Editing a minibinder against a bacterial mannose-6-phosphate isomerase domain protein

The target is a bacterial mannose-6-phosphate isomerase type II C-terminal domain-containing protein.

Target sequence: MKFSSKHENIPEDEWVWGRETLVWGYEADHAYTLKILAPKVGREGCLSLQYHHQKSETWFVLSGQIWALMIQSGQIITRVMSKGDFQNLPTGTVHRMMAITEDAKVLESSTPDRHAADKSVPKDVVRLHCVHGRDCEEYEAPEGRLLVEKAILVTEEAIRQVELGHIPIEDGLDLLEGGSKINF

Starting minibinder: NDDDDDDDDDERRVVRVVSSSSIISILIKVKYALRRAIKKLEKSDNKDSKEQIKVLERIIQHLEKLIKKLSQ

Backbone model:
């Protein structure tokens, strides 16, 4: 295989939580996106608790380990994902990740992010909680607000465990949909 | 932020470029890993595994197109 220099300019952003490589789909006319996420370990690299109005995504762990939280069918599910594990996150699924190891890398494949491609398009994301203090929205349904509050507490315990050098306990895995633990 | 919401100009943000050859190598490895995941899922006989296979096959198709495009 011969690589062309015409495509050498793949952007990589550095954020407070870690690095994001925009492999594909940062232009307005793409049918899907591909990103590689490399979060920092612990609190600093704990991504937002959020959901999307339209975007759906799949996480595939390329290296290292992450802690993932999602809400499926009104239940908080937490899992530790390692290389080769994947998780489908349909539209509207509340989700969050945090790196457990420094070499954690996650491929994210998603339907298009119209706002990322064109800032005049309204944001698709609803941020519910941010460890970095960015603006957040309140979940509209009252029963969802209690789940969000619980998810924040569950996140704080996972952060504490990771920063002590421990792997957080998984919960709710018997209810997991759209994901699999496949060791490679 | 995983949705690229960059309204905070005071955050340290560095845009840089990485080589397409290093990305292509990663995409090839991911493609093979996804194929292995599909083989394991095919041993399962439930509706959730079949839906997951469809998702992974779509991602593989996108990776193959992208690898070809980046290789030119």
């Amino acid at each position: 295989m011969k690589f062309s220099s015409k495509h050498e300019n793949i952007p990589e952003d550095e954020w407070v939580w870690g690095r994001e490589t925009l492999v594909w789909g940062y232009e307005a006319d793409h049918a899907y996106t591909l990103k590689i996420l490399a979060p920092k370990v612990g609190r600093e690299g704990c991504l937002s608790l959020q959901y999307h109005h339209q975007k759906s995504e799949t996480w595939f762990v390329l290296s290292g380990q992450i802690w993932a939280l999602m809400i499926q069918s009104g239940q908080i599910i937490t899992r530790v994902m390692s290389k080769g594990d994947f998780q489908n996150l349909p539209t509207g699924t509340v989700h969050r990740m945090m790196a457990i190891t420094e070499d954690a890398k996650v491929l994210e494949s998603s339907t298009p992010d119209r706002h990322a491609a064109d800032k005049s398009v309204p944001k698709d994301v609803v941020r519910l909680h941010c460890v970095h203090g960015r603006d957040c929205e309140e979940y509209e349904a009252p029963e969802g607000r209690l789940l969000v509050e619980k998810a924040i507490l569950v996140t704080e315990e996972a952060i504490r465990q990771v920063e002590l050098g421990h792997i957080p306990i998984e919960d709710g895995l018997d209810l997991l949909e759209g994901g699999s633990k496949i060791n490679f | 932020n995983d949705d690229d919401d960059d309204d905070d100009d005071d955050e340290r943000r560095v845009v840089r470029v990485v080589s397409s050859s290093s990305i292509i190598s990663i995409l090839i490895k991911v493609k093979y890993a996804l194929r292995r995941a599909i083989k394991k899922l095919e041993k399962s006989d439930n509706k959730d595994s079949k839906e997951q296979i469809k998702v992974l096959e779509r991602i593989i198709q996108h990776l193959e197109k992208l690898i070809k495009k980046l290789s030119q």

All structures and outcomes here come from computation, and none has been measured.

The first step makes Asp5Trp in the binder's N-terminal loop and Leu70Arg in its second helix. Asp5 forms a salt bridge with target Lys123, and Leu70 grazes target His7 and Ile10. The pair is predicted to be damaging, so the starting design remains the incumbent. The variant cannot be placed reliably on the target, leaving no contacts to show which edit is responsible.

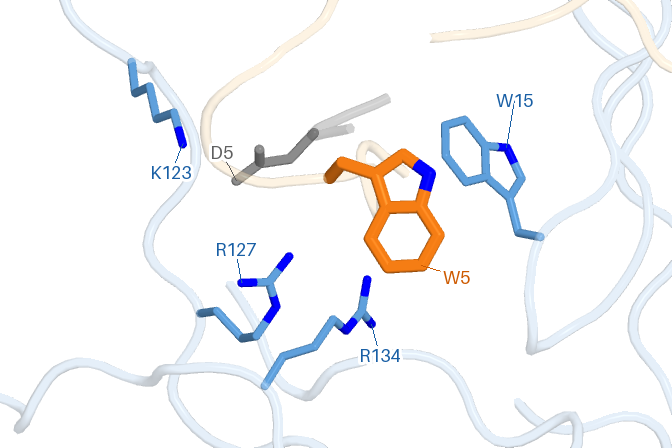
Asp5Trp near target Trp15, Lys123, Arg127 and Arg134, with the old side chain gray, the new one orange and target residues blue. Each close-up shows one of several predicted models, with close polar atoms joined by dashes; the description keeps to bonds found in a majority of the models.

Step two combines Arg12Gln in the loop with Leu63Ala in the second helix. Arg12 brushes target Glu14 and Trp15, while Leu63 rests on target Leu34. The edits are predicted to be tolerated, without gain, and are not kept. In a shifted pose, Gln12 makes a backbone hydrogen bond with target Glu14 and Ala63 has no stable contact. Gains and losses may roughly cancel.

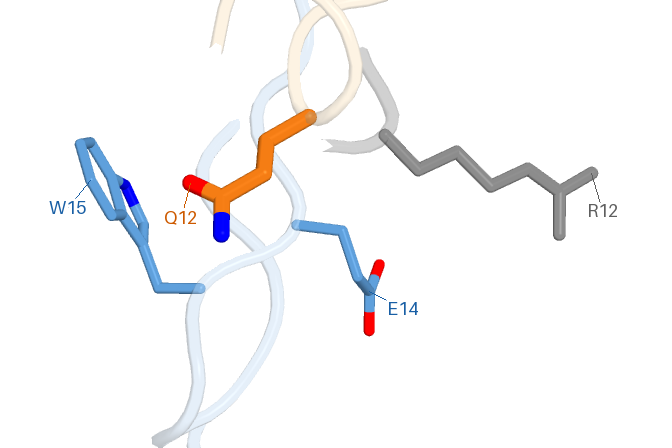
Arg12Gln beside target Glu14 and Trp15, with the old binder laid onto the new pose.

Step three makes Ile23Leu and Leu34Trp in the first helix and His62Ile in the second. Ile23 lies against target Ile10 and Val23, Leu34 against target Phe60, and His62 against target Tyr32, with a backbone hydrogen bond there too. This set is predicted to be damaging and is dropped. No dependable pose emerges. Tryptophan may be too bulky here, but the edits cannot be separated.

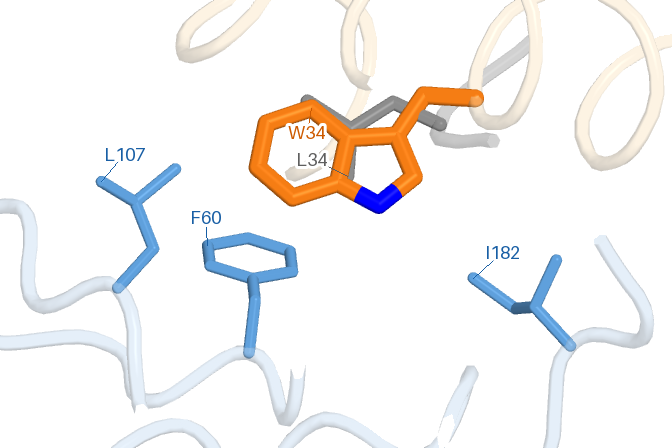
Leu34Trp with target Phe60, Leu107 and Ile182.

Step four brings Asp8Tyr in the loop and Ser20Pro at the start of the first helix. Asp8 has no stable partner, and Ser20 skims target His7, Glu8 and Ile10. Together they are predicted to be advantageous, and both enter the incumbent. Tyr8 hydrogen-bonds to target Asp13 and leans on target Trp15 and Lys119, while Pro20 meets target His7. The pose shifts, and the binder's N-terminus gains backbone hydrogen bonds with target Gln50, Lys55 and Glu57. Added aromatic surface, a stiffer helix start and the repositioned terminus could all contribute.

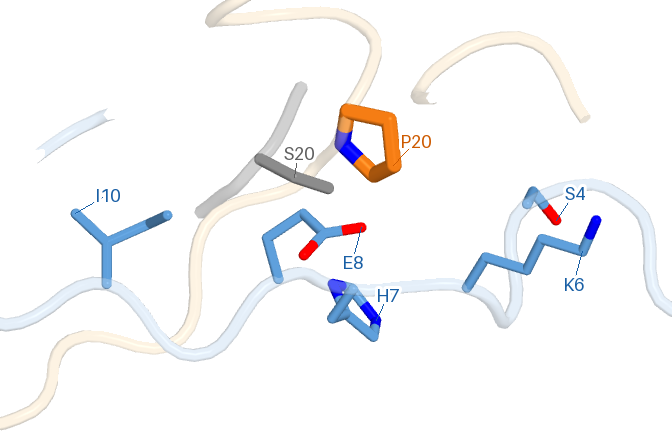
Ser20Pro among target Ser4, Lys6, His7, Glu8 and Ile10.

In step five the loop receives Asp3Met and Arg12Ala. Asp3 now nestles against target Trp17, Leu47 and Ser48 and forms salt bridges with target Arg127 and Arg134. Arg12 hydrogen-bonds to the backbone of target Glu14. The result is predicted to be severely damaging, and the incumbent stands. Met3 only grazes target Glu20, Ala12 loses the hydrogen bond, and the pose moves, costing binder Asn1 some of its bonds. Removing a carboxylate from a basic site may contribute, though neither edit is tested alone.

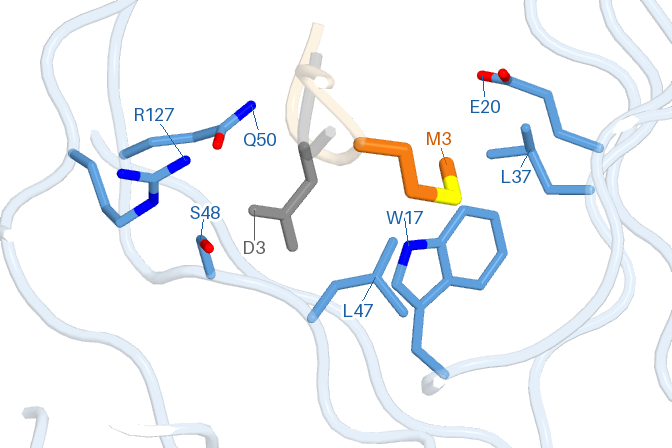
Asp3Met with target residues including Trp17, Glu20, Ser48 and Arg127.

Step six pairs Val18Ile in the binder's strand with His62Gln. Val18 bonds backbone to backbone with target Glu8 and touches target Ile10, while His62 sits against target Tyr32. These edits are predicted to be damaging and are discarded. All those interactions survive, and Gln62 even adds a hydrogen bond to target Ser109, so the contacts do not explain the loss.

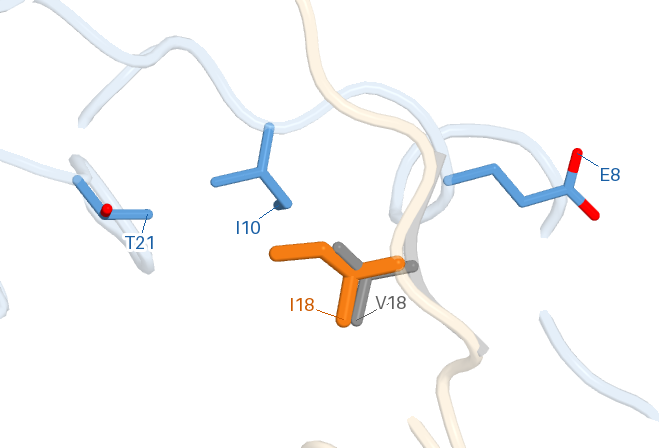
Val18Ile beside target Glu8, Ile10 and Thr21.

Step seven joins His62Gln to another strand edit, Val14Lys. Val14 pairs through its backbone with target Glu12, and His62 again starts against target Tyr32. The combination is predicted to be damaging, leaving the incumbent unchanged. Lys14 preserves the pairing, while Gln62 stays on the tyrosine but loses the backbone hydrogen bond. Suspicion falls on the edit shared with step six, as histidine's ring may suit an aromatic neighbour better.

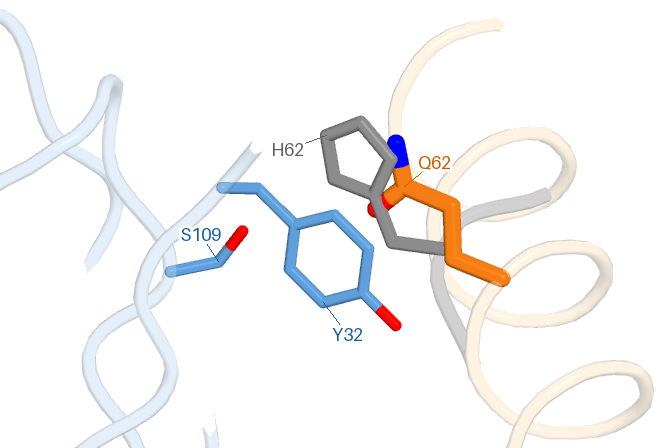
His62Gln with target Tyr32 and Ser109.

Step eight makes Asp2Leu in the loop and Gln52His in the second helix. Asp2 has a backbone hydrogen bond with target Gln50, touches target Val125 and lies near the like charge of target Asp113. Gln52 rests on target Phe86 and Gly178. The change is predicted to be strongly damaging and is rejected. With no trustworthy pose the cause is unclear, but any relief of charge repulsion is evidently not enough.

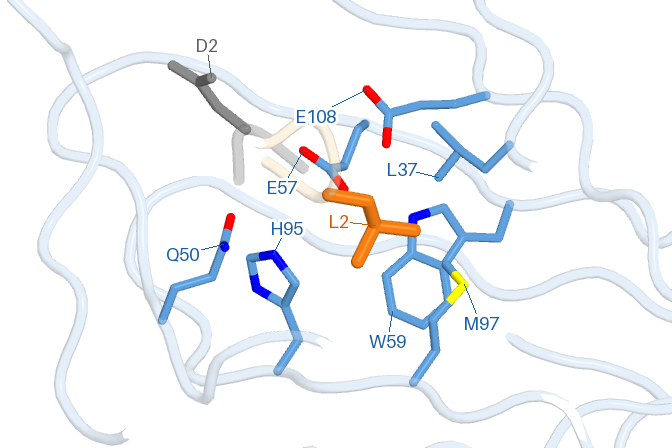
Asp2Leu laid onto the earlier design's pose, near target residues including Gln50, Glu57, His95 and Glu108.

Step nine combines Val14Lys with Ala37Thr in the first helix and Leu66Thr in the second. Val14 pairs with target Glu12, Ala37 touches target Ile182, and Leu66 lies on target Trp24. The trio is predicted to be advantageous and is carried forward. The Lys14 backbone now pairs with target Glu14, and Thr37 also reaches target Phe86. Thr66 keeps the tryptophan contact, adds target Leu34 and hydrogen-bonds to target Tyr32. Threonine's methyl and hydroxyl plausibly suit this partly polar aromatic patch, although no single edit can claim the gain.

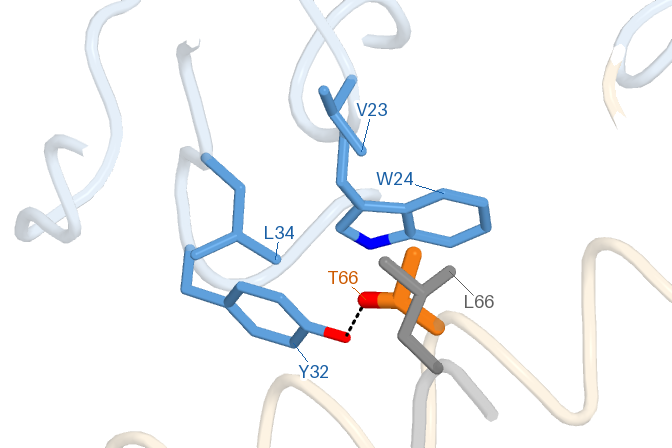
Leu66Thr among target Val23, Trp24, Tyr32 and Leu34.

Step ten makes Asp3Gln and Asp5Val in the loop and Arg36Tyr in the first helix. Asp3 bridges to target Arg127 and Arg134, Asp5 bridges to the latter and lies against target Trp15 and Val16, and Arg36 skims target Phe184. The edits are predicted to be tolerated, but the incumbent stays. Gln3 moves to target Glu20 and hydrogen-bonds to target Lys35, Val5 touches target Arg134, and Tyr36 finds no lasting partner. These salt bridges thus appear dispensable here, perhaps because glutamine finds an alternative bond that methionine could not.

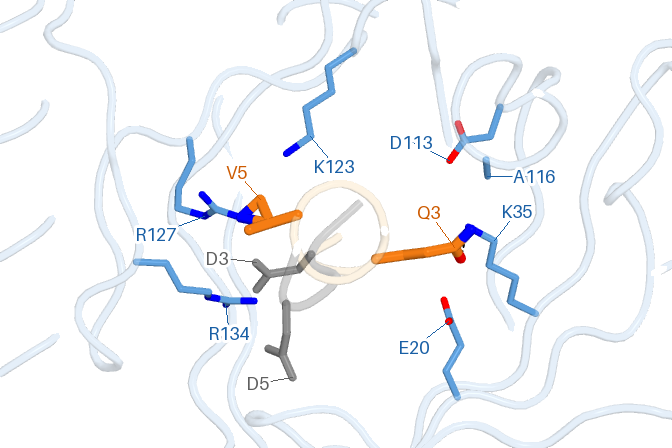
Asp3Gln and Asp5Val with target residues including Glu20, Lys35, Arg127 and Arg134.

Step eleven couples Arg13Leu, just before the strand, with His62Gln. Arg13 leans on target Trp15, and His62 on target Tyr32. The predicted effect is neutral, and neither is retained. Leu13 touches target Glu14 and Trp15 and pairs with the glutamate's backbone, while Gln62 adds a hydrogen bond to target Ser109. The loop trades some contacts for salt bridges to target Lys119 and Lys123. Either Gln62 costs little here or the gains offset it.

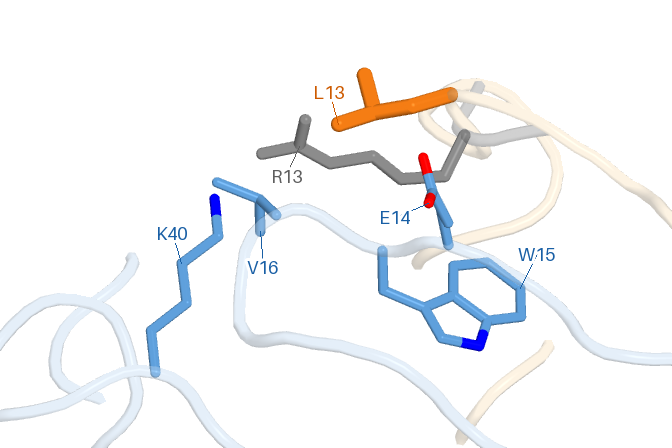
Arg13Leu near target Glu14, Trp15, Val16 and Lys40.

Step twelve makes Asn1Val at the terminus, with Lys65Val and the reversion Thr66Leu in the second helix. Asn1 hydrogen-bonds to target Gln50 amid a web of backbone bonds, Lys65 lies along target Tyr32, and Thr66 bonds to that tyrosine. This variant is predicted to be very damaging and is set aside. Val1 keeps the backbone web and meets target Leu37 and Trp59, but loses the glutamine bond. Val65 disengages, and Leu66 retains only target Trp24. Lost polar bonds and a looser hold on the tyrosine are plausible causes.

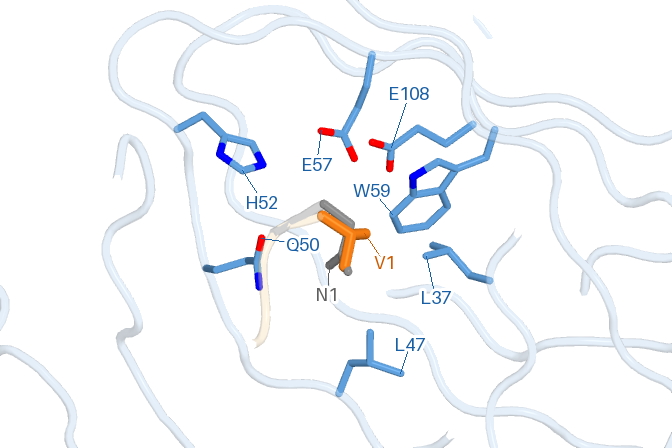
Asn1Val among target residues including Leu37, Gln50, His52, Glu57 and Trp59.

Step thirteen tries Val15Leu in the strand with Arg36Ala. Val15 only brushes target Glu12 and Asp13, as Arg36 does target Phe184. The pair is predicted to be tolerated and does not displace the incumbent. Leu15 reaches target Pro11, Ala36 has no stable contact, and binder Arg16 switches its salt bridge from target Glu12 to Glu14. Both edited positions seem peripheral.

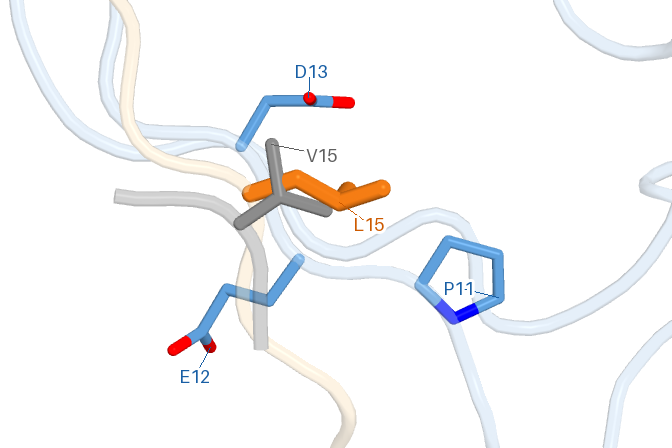
Val15Leu beside target Pro11, Glu12 and Asp13.

Step fourteen edits the strand with Val15Glu and Val17Ala. Val15 is at the fringe of target Glu12 and Asp13, and Val17 touches target Asn9. Little change is predicted, so the incumbent holds. Glu15 finds no regular partner, while Ala17 still reaches the asparagine. The strand probably depends more on its backbone than on these side chains.

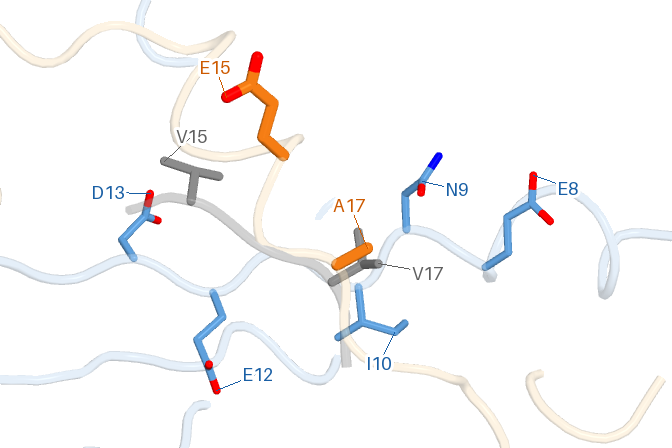
Val17Ala and Val15Glu along target Glu8 to Asp13.

Step fifteen makes Arg16Val in the strand, Leu27Arg in the first helix and Leu63Phe in the second. Arg16 holds target Glu12 by backbone pairing and a salt bridge. Leu27 grazes target Val23, and Leu63 target Leu34 and Leu107. The set is predicted to be severely damaging and is not kept. Val16 pairs instead with target Ile10, Arg27 reaches target Trp24 and Tyr26, and Phe63 meets target Leu34. The pose shifts and the first helix loses contacts with target Phe60 and Phe86, suggesting that added bulk or altered strand pairing unseats it.

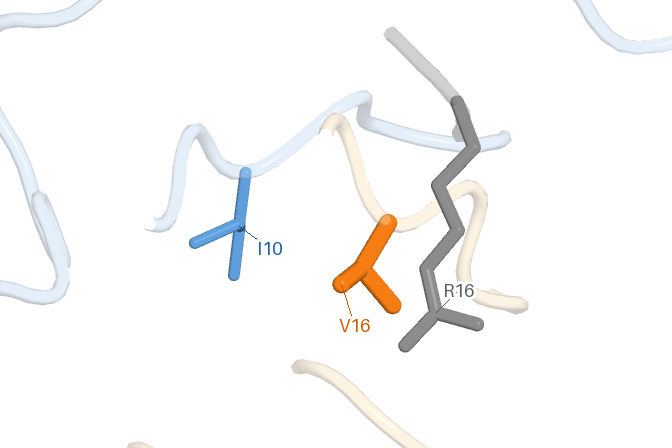
Arg16Val beside target Ile10, with the old binder laid onto the new pose.

Step sixteen combines Glu11Pro in the loop with Val30Ile in the first helix. Glu11 has no stable partner, and Val30 sits on target Phe60 and Leu62. The edits are predicted to be advantageous, and both are kept. Pro11 also stays free, while Ile30 contacts target Leu62 and Leu107. Binder Thr37 leaves target Ile182 for target Phe60 and a hydrogen bond to the backbone of target Gly84. Isoleucine may fill the hydrophobic patch better, and proline may stiffen the loop.

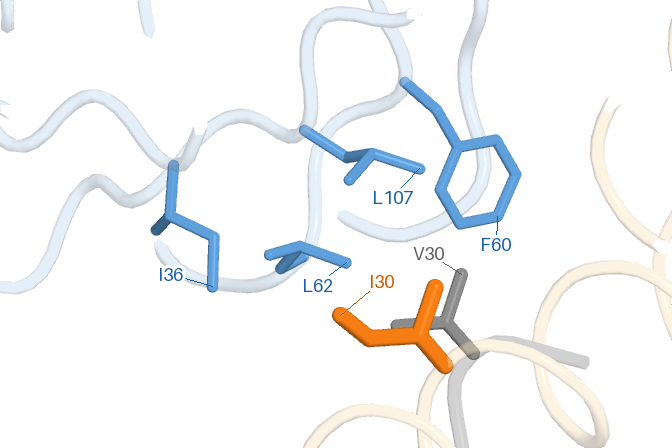
Val30Ile among target Ile36, Phe60, Leu62 and Leu107.

This incumbent is the best design overall, predicted to be far better than the start, with a confidently modelled interface. It carries Asp8Tyr, Glu11Pro, Val14Lys, Ser20Pro, Val30Ile, Ala37Thr and Leu66Thr.

Final sequence: NDDDDDDYDDPRRKVRVVSPSSIISILIKIKYALRRTIKKLEKSDNKDSKEQIKVLERIIQHLEKTIKKLSQ

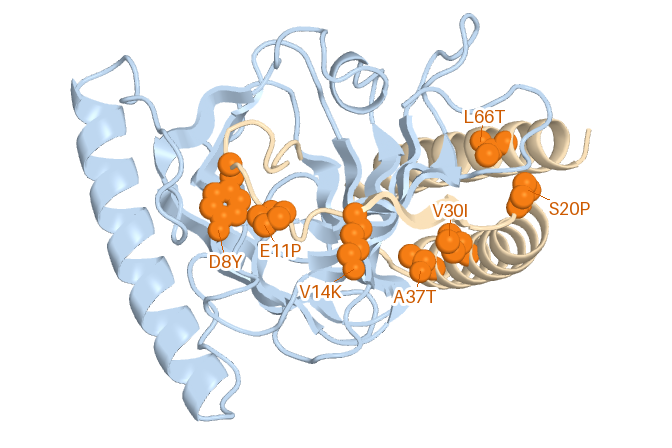
The whole final complex, target pale blue and binder pale orange, with side chains that differ from the start as orange spheres.

The predictions favor a polar, acidic N-terminus, with binder Asn1 hydrogen-bonded around target Gln50 and binder Asp3 to Asp6 facing target Lys119, Lys123, Arg127 and Arg134, although not every salt bridge is required. The binder's strand should pair with the backbone of target Ile10, Glu12 and Glu14, with binder Arg16 supplying a complementary charge. Binder positions 15, 17 and 36 appear permissive.

On the first helix, the predictions favor medium aliphatic side chains at 23, 27, 30, 34 and 41, with threonine at 37, covering target Val23, Phe60, Leu62, Phe86 and Leu107. On the second, they favor Gln52 and Leu56 against target Phe86, and His62, Lys65 and Thr66 around target Tyr32. They disfavor variants that put hydrophobic residues at binder positions 1 to 3, add large side chains at 27, 34 or 63, or strip contacts from target Tyr32. Because every step changes several residues, each of these preferences is an inference from combined edits.